Q: An arginine on a target helix, met by aromatic rings from the binder, marks this site. The target is a YkuS family protein from Bacillota, possibly just one domain: MTLQVVAVEEGLSQISRALRDAGYEVTKLKPEELKKARAIVVSGIDTDVLQFQDVTTEAPVISAEGRTAEEVVEEVKRRIR

The binder is an antibody Fv, starting from: VH: QVQLKESGPGLVAPSQSLSITCTVSGFSLSTAAVHWVRQPPGKGLEWLGIIRPQGSTEYDSALMSRLSISKDNSKSQVFLKMNSLQSTDTAMYYCASSVSPGSEEMEYWGQGTLVTVSA VL: DVLMTQTPLSLPVSLGDQASISCRSSQILELLFGNNYLEWYLQKPGQSPKLLIYKASNRFSGVPDRFSGSGSGTDFTLKISGVEAEDLGVYYCFQDFQDPYTFGGGTQLEIK

The two are predicted to dock like this:
Amino acid sequence: MTLQVVAVEEGLSQISRALRDAGYEVTKLKPEELKKARAIVVSGIDTDVLQFQDVTTEAPVISAEGRTAEEVVEEVKRRIR
Amino acid sequence: QVQLKESGPGLVAPSQSLSITCTVSGFSLSTAAVHWVRQPPGKGLEWLGIIRPQGSTEYDSALMSRLSISKDNSKSQVFLKMNSLQSTDTAMYYCASSVSPGSEEMEYWGQGTLVTVSA
Amino acid sequence: DVLMTQTPLSLPVSLGDQASISCRSSQILELLFGNNYLEWYLQKPGQSPKLLIYKASNRFSGVPDRFSGSGSGTDFTLKISGVEAEDLGVYYCFQDFQDPYTFGGGTQLEIK
């Protein structure tokens, strides 16, 4: 029953709520949170992720652009089995 | 028997810091989120923040610069810290939890601890 | 932040009456085809709050059938059929849809 942590960009309220409903713990997208994040969700594919270059993380980055909250949740499930 | 119990300093001088401990039993902090809520005398409930099973925190927007929530799972303790106290921080302080994984409803509440900020 | 507006602020009733309390949110609290993230709490005089209704319409364990919650989206109602003396206190709605979570201002239920 260990919750997997997903880091989500600020402002994606529907996606954050949907991920919590799917059994994930959602945290803010911050450098100090990346060690425990199993996935990272961003609003687009721009350079916001680059500010985390010095943090070693292999968590997949998933874009919400053009996707419903349900589609994002399914992509998270697929990427972090 | 789920229980939550707050323990705080009672009386605190202005500009000082507040520390309150919520001690829980009957459930694990590794599976349940804990909320902090306060109530100024004669006023309504104010949500302060939450700490989730894996340590994620969120805070009230107006207070977030002064608040910190942390926990020690092995001691079954959740900590609330608030800096730069003013008389308007006088309130009953509660901790509350769903105790169930994946739920955040405040099903169980502590009895509360009164903190008075006065010279 | 989600603003939660309760009406009325004070609700005097006679024992046995029906009481109705409104809560409106400044943003939708419903996930598409999912739950409404709105709770109702009661705080009796001198006591800690206690959960009555979760996810808009579900009674918490041990809550009498005379309490019912309804509504969706931004408009929610708590109804109490046949008010009893033990129901007196302050009722709060609460949203846990999006951070930061917020309470309504409260409705005081009192006997005329």

How do the two meet?

A: All structures and outcomes here are computed predictions, and none comes from an assay. Numbering is sequential along each chain; binder residues carry VH or VL, and unlabelled ones are the target's. That arginine is R17. CDR-L1 and CDR-L3 face its helix, which also presents S13, Q14, A18, R20 and D21. CDR-H2 lies along the strand bearing E25 and T27, and also reaches L3, V5 and K28.

Q: Tell me if VL L32V/Y37N/D99N compromises predicted binding.

A: Yes, severely. In CDR-L1, VL L32 only grazes Q14, but VL Y37 rests on R17 and hydrogen-bonds to D21. In CDR-L3, VL D99 forms a salt bridge with R20. Asparagine has neither the tyrosine's reach nor the aspartate's charge, which may matter, though the variant has no reliable pose to inspect.

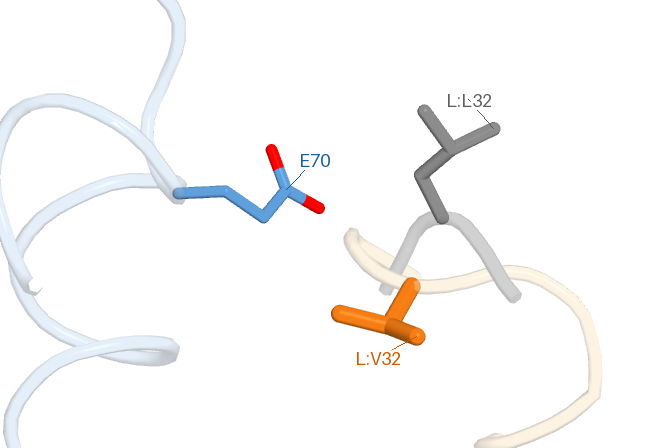
VL L32V near target E70, laid onto the earlier design's pose, with the old side chain gray, the new one orange and target residues blue. Here and below, any dashes link polar atoms that lie close in one sampled model; some don't hold up in repeat predictions, and the text doesn't count them.

Q: Rate VH S56V/E58H with VL D96S: helps, hurts, or neutral?

A: It helps predicted binding, and becomes the running best. VH V56 gives up serine's hydrogen bonds to E25 and T27 but packs against both, and V5 too. VH H58 stays against K28 without the salt bridge. VL S96 keeps a backbone hydrogen bond to R17, VL E30 gains one to Q14, and VL F97 now touches S13. No edit can be credited alone.

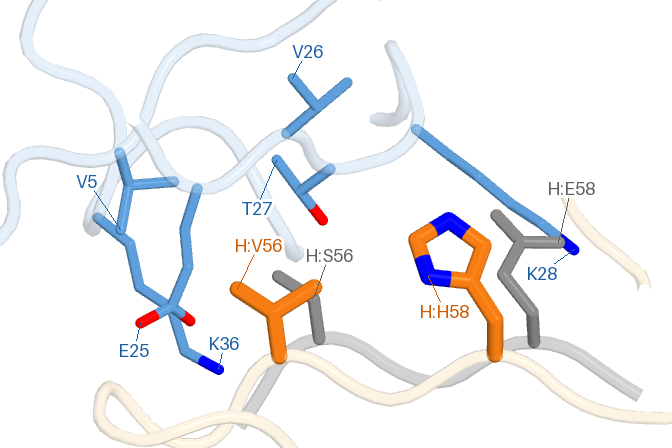
VH S56V and E58H beside target V5, E25, T27 and K28.

Q: Does VH R52G hurt the binder's predicted binding?

A: No, it is essentially unchanged, so the edit is not kept. Glycine removes a positive charge close to R20, along with most of the packing on E25. VH E104 gains a salt bridge to R17 and VH H58 a hydrogen bond to the V26 backbone, while VL D99 loses its bridge to R20. These may cancel out.

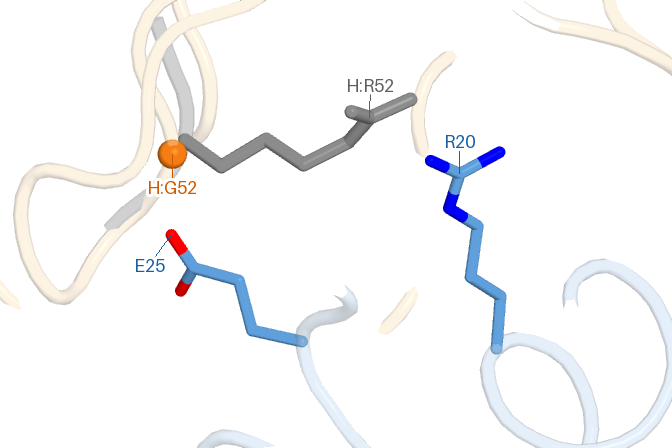
VH R52G beside target R20 and E25.

Q: Does VH Q54L/S98G with VL E30P outperform the running best in modelled binding?

A: No, it underperforms. VH L54 keeps glutamine's contacts and adds Q4, and VH position 98, in CDR-H3, makes no lasting contact either way. VL P30 packs on Q14 but loses the backbone hydrogen bond, and VL L32 displaces VL L31 from Q14 and R17. Proline may be reshaping CDR-L1 unfavorably, despite a new VH E104 bridge to R17.

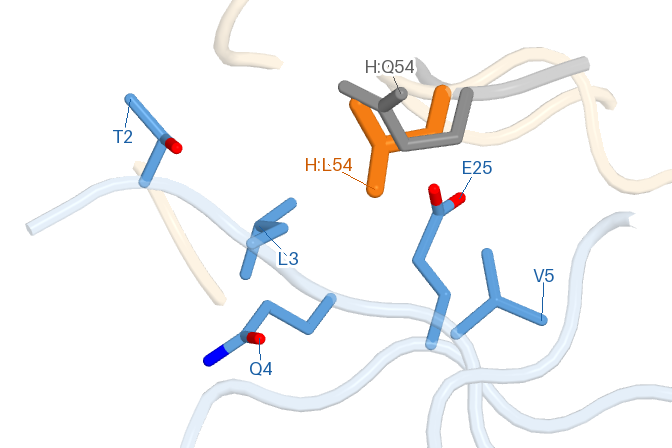
VH Q54L beside target L3, Q4, V5 and E25.

Q: Is VH P53H/V56L with VL Y37R predicted to lose or gain affinity?

A: It is predicted to lose a great deal, and no dependable pose emerges. The edits replace the proline on L3, enlarge the valine lying across the strand, and put a positive charge where tyrosine meets R17. Crowding or repulsion could each contribute.

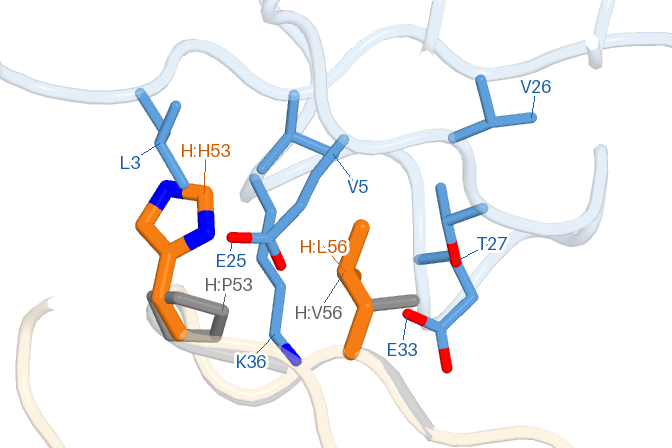
VH V56L and P53H, laid onto the earlier pose, near target L3, V5, E25 and T27.

Q: Tell me if VH P53Y with VL Y37N/F97T compromises modelled binding.

A: Yes, heavily, leaving the pose uncertain. VL F97 normally covers S13, Q14 and R17, with a backbone hydrogen bond to R20. Both rings on R17 go, and with them presumably the flat surfaces that suit an arginine. The bulky replacement for the proline on L3 is another suspect.

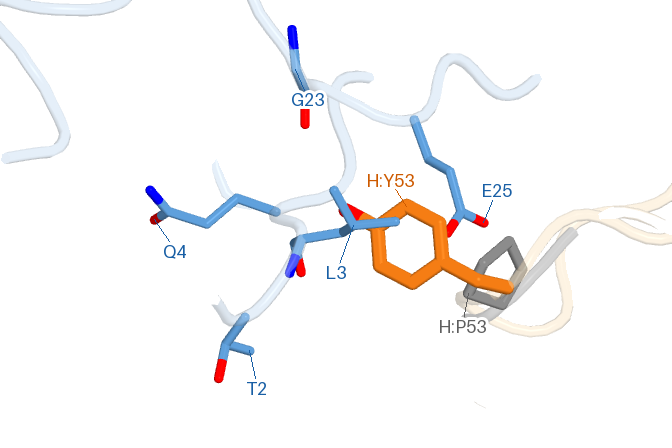
VH P53Y, laid onto the earlier pose, near target L3, Q4 and E25.

Q: Rate VH Q54Y: helps, hurts, or neutral?

A: Neutral in the prediction, so glutamine stays. Tyrosine keeps the packing on L3 and E25 and the backbone hydrogen bond to E25, trades V5 for Q4, and hydrogen-bonds to the L3 backbone. There seems to be room for a ring, but no reward.

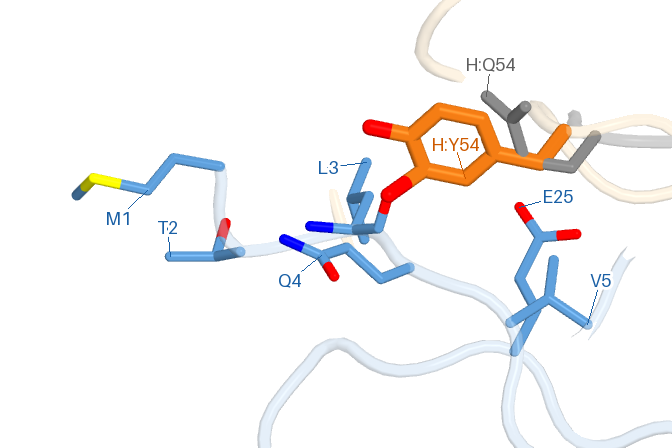
VH Q54Y beside target L3, Q4, V5 and E25.

Q: Does VH R52Y hurt predicted binding?

A: Yes, badly, and the complex cannot be placed with confidence. Tyrosine removes the like charge near R20, but so does glycine, which is tolerated. Losing arginine is therefore an unlikely cause; a rigid ring probably fits poorly beside R20 and E25.

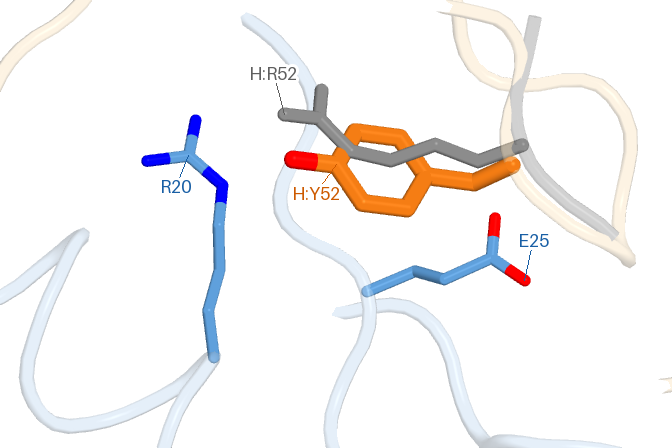
VH R52Y beside target R20 and E25.

Q: Does VH R52S with VL Y37F/F97L outperform the running best in predicted binding?

A: No, it falls far short, without a trustworthy pose. Phenylalanine lacks the hydroxyl that VL Y37 offers D21, and leucine takes an aromatic face away from R17. Since VH position 52 tolerates glycine, the VL edits look the likelier cause, though serine is not tested alone.

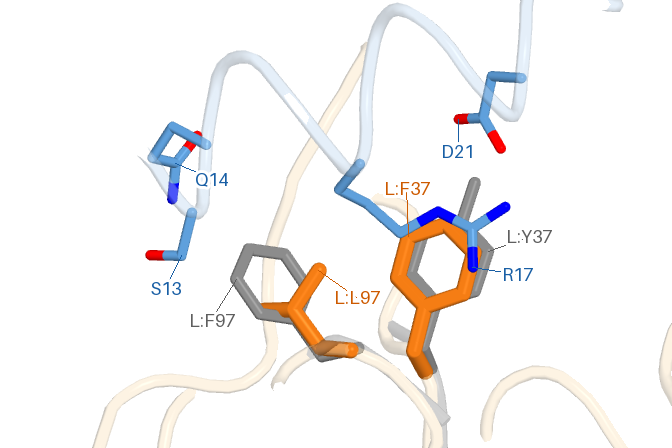
VL F97L and Y37F, laid onto the earlier pose, near target S13, Q14, R17 and D21.

Q: Does VH Q54E/V56S/H58E lose or gain predicted affinity?

A: It loses heavily, and the model settles on no clear pose. The latter two edits restore starting residues that contact E25, T27 and K28. Suspicion thus falls on VH E54, which brings a negative charge to a position packed against the acidic E25.

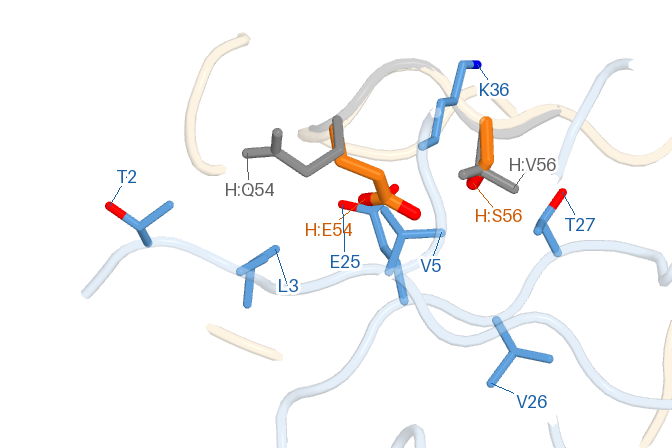
VH Q54E and V56S, laid onto the earlier pose, near target L3, V5, E25 and T27.

Q: Tell me if VH V56I with VL E30K/Y101W compromises computed binding.

A: Yes, greatly, and the pose becomes unreliable. Isoleucine adds bulk against the strand, lysine reverses the charge of the residue bonded to Q14, and tryptophan enlarges a CDR-L3 ring that just brushes R17 and R20. Their effects cannot be separated.

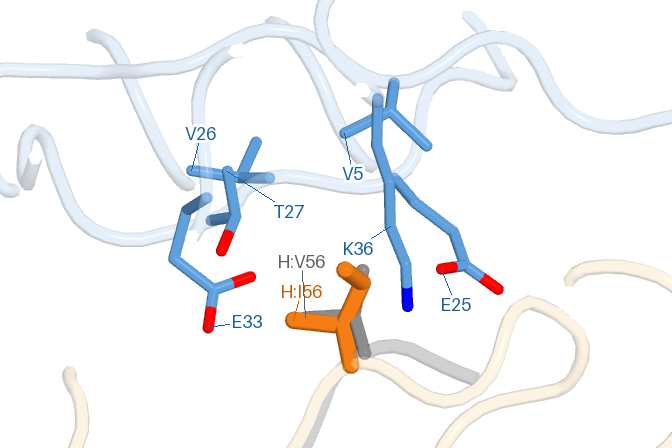
VH V56I beside target V5, E25 and T27.

Q: Rate VH P53Y/V56I with VL D99E: helps, hurts, or neutral?

A: It hurts predicted binding sharply, with no convincing pose. Glutamate keeps the charge that pairs with R20 but lengthens its reach. Both VH edits enlarge residues lying against the target, and both recur from earlier poor variants, so crowding at CDR-H2 is plausible.

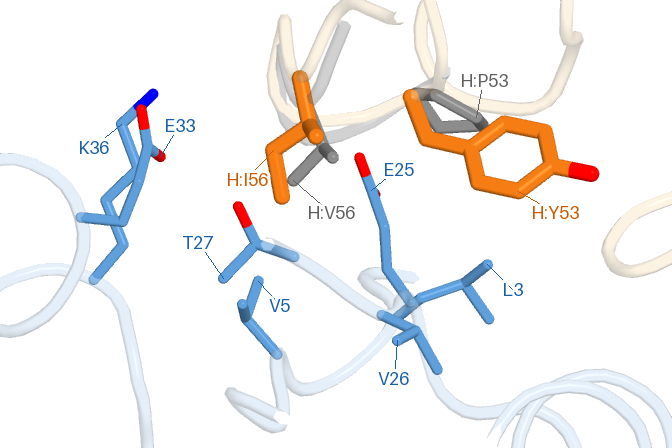
VH V56I and P53Y near target L3, V5, E25 and T27.

Q: Does VH G55V with VL F97H/Y101M hurt modelled binding?

A: Yes, by a wide margin, and the pose is unresolved. VH G55 hardly touches E25 and K36, but glycine may allow a loop shape that valine resists. Histidine puts a smaller, more polar ring against the helix, and methionine removes the ring near R17 and R20.

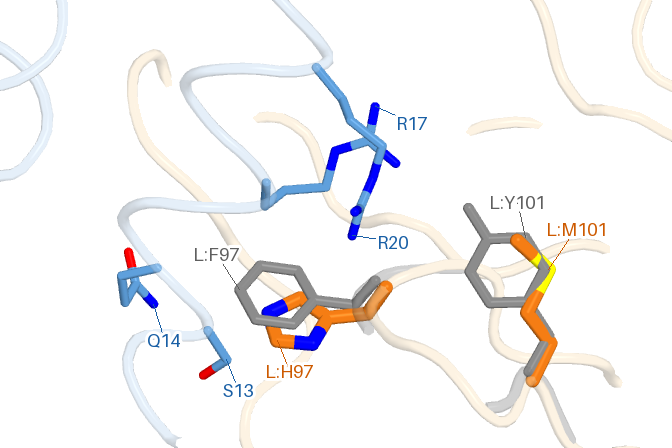
VL F97H and Y101M, laid onto the earlier pose, near target S13, Q14, R17 and R20.

Q: Does VH V56S/P101V with VL Q98T outperform the running best in predicted binding?

A: Yes, and it becomes the running best. VH S56 gives up V5 but regains its hydrogen bonds to E25 and T27, while VH Q54 recovers a backbone hydrogen bond to K36. VH V101, in CDR-H3, grazes L3, where proline makes no steady contact. VL T98 keeps the hydrogen bond to S13 with less packing. The gain belongs to the set.

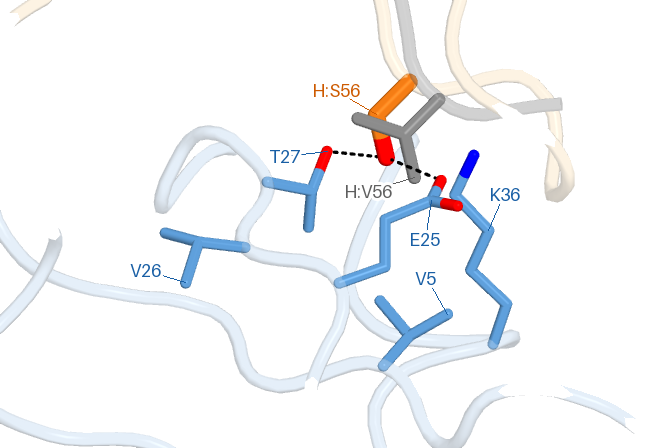
VH V56S beside target V5, E25, T27 and K36.

Q: Does VH S56V alone lose or gain predicted affinity?

A: It loses, so serine stays. Valine adds packing on V5 and keeps the backbone bond to E25, but has no hydroxyl for E25 and T27. The VH Q54 bond to K36 and the VL T98 bond to S13 also disappear. This polar spot seems to prefer serine, suggesting that the earlier gain with valine comes from its companion edits.

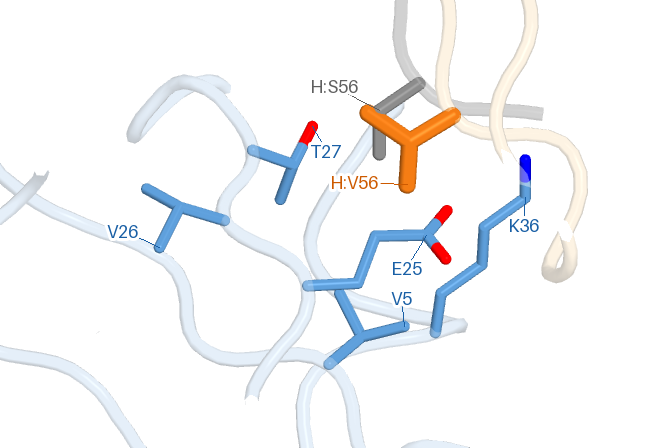
VH S56V beside target V5, E25, T27 and K36.

Q: Tell me if VL L31S compromises predicted binding.

A: It doesn't; it strengthens it, and the edit is carried forward. Leucine lies against Q14, R17 and A18, whereas serine hydrogen-bonds to D21. Its neighbors gain packing too, VL L32 on A69 and VL F33 on D21. A small polar residue apparently lets CDR-L1 settle better on this charged helix.

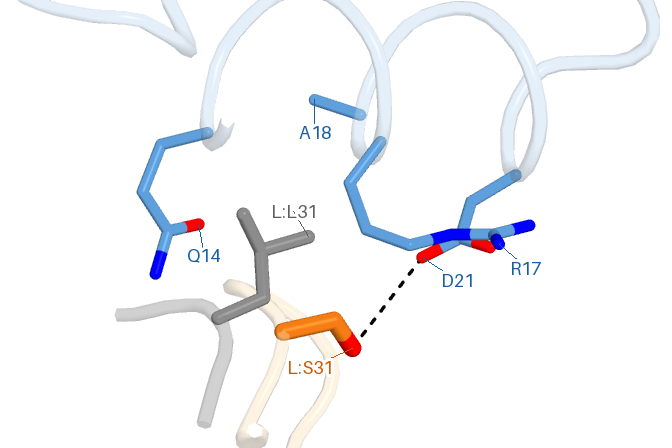
VL L31S beside target Q14, R17, A18 and D21.

Q: Rate VH G55Y with VL Y37W/T98S: helps, hurts, or neutral?

A: It hurts considerably in the prediction. VL W37 still lies on R17 but makes no hydrogen bond to D21, and VL S98 loses the one to S13. VH Y55 adds no real contact, and VH Q54 comes off L3. The lost polar bonds and a disturbed CDR-H2 may share the blame.

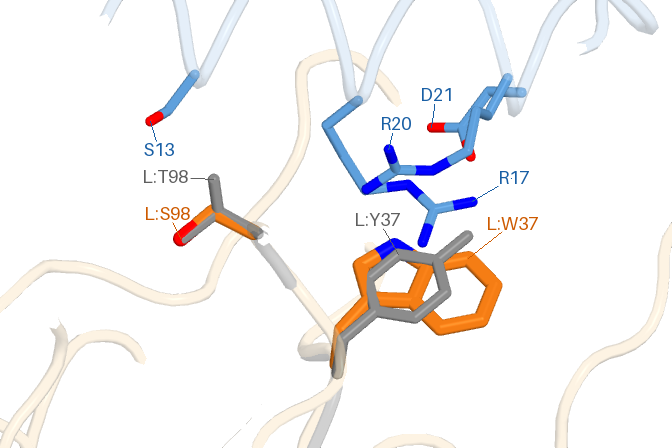
VL Y37W and T98S beside target S13, R17, R20 and D21.

Q: Does VH T57I hurt predicted binding?

A: No, it is about the same, and threonine stays. Isoleucine gives up this CDR-H2 residue's backbone and side-chain hydrogen bonds to K28, while VL Y37 gains packing on D21. Those bonds appear dispensable, perhaps because water competes well for a lysine.

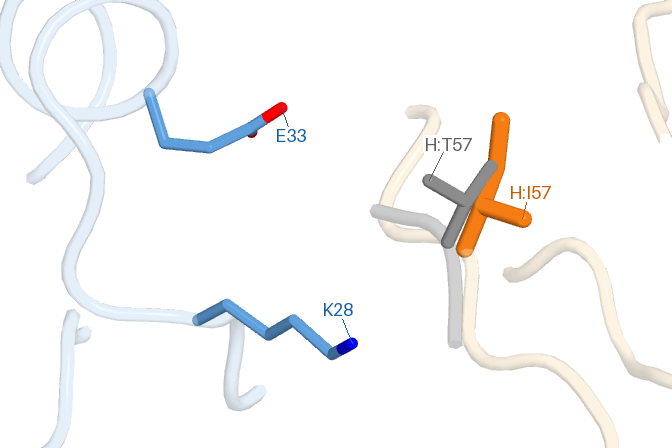
VH T57I beside target K28 and E33.

Q: Which design is best overall?

A: The one with VH E58H/P101V and VL L31S/D96S/Q98T. Its predicted binding is far better than the start's, and its interface is modelled with confidence: VH: QVQLKESGPGLVAPSQSLSITCTVSGFSLSTAAVHWVRQPPGKGLEWLGIIRPQGSTHYDSALMSRLSISKDNSKSQVFLKMNSLQSTDTAMYYCASSVSVGSEEMEYWGQGTLVTVSA VL: DVLMTQTPLSLPVSLGDQASISCRSSQILESLFGNNYLEWYLQKPGQSPKLLIYKASNRFSGVPDRFSGSGSGTDFTLKISGVEAEDLGVYYCFQSFTDPYTFGGGTQLEIK

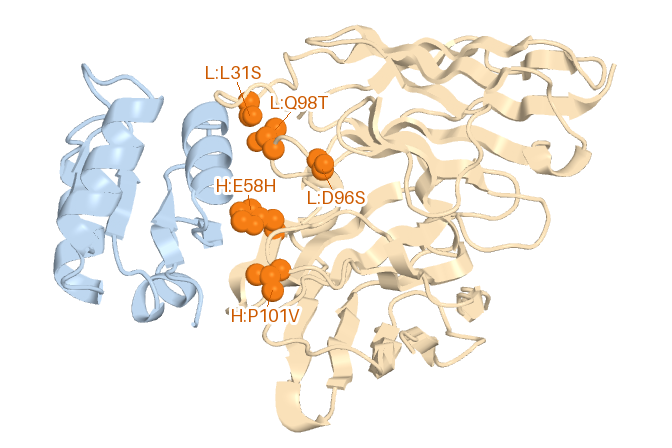
The whole final complex, target pale blue and binder pale orange, with side chains that differ from the start as orange spheres.

Q: What does this target want from a binder?

A: On the helix, the predictions favor aromatic rings against R17, from VL Y37 and F97, and hydrogen-bond partners for the polar residues around it: VL S31 and Y37 for D21, VL T98 for S13. VL D99 supplies a negative charge for R20. On the strand, they favor a small hydroxyl at VH 56 for E25 and T27, and an uncharged residue, glutamine or tyrosine, at VH 54 against L3 and E25. VH H58 rests on T27 and K28 without needing a salt bridge.

Single edits argue against tyrosine at VH 52, valine at VH 56 and leucine at VL 31. With less certainty, because these appear only in combinations, the predictions disfavor replacing VL Y37 or F97, adding bulk at VH 53, 55 or 56, and placing an acid at VH 54 beside E25.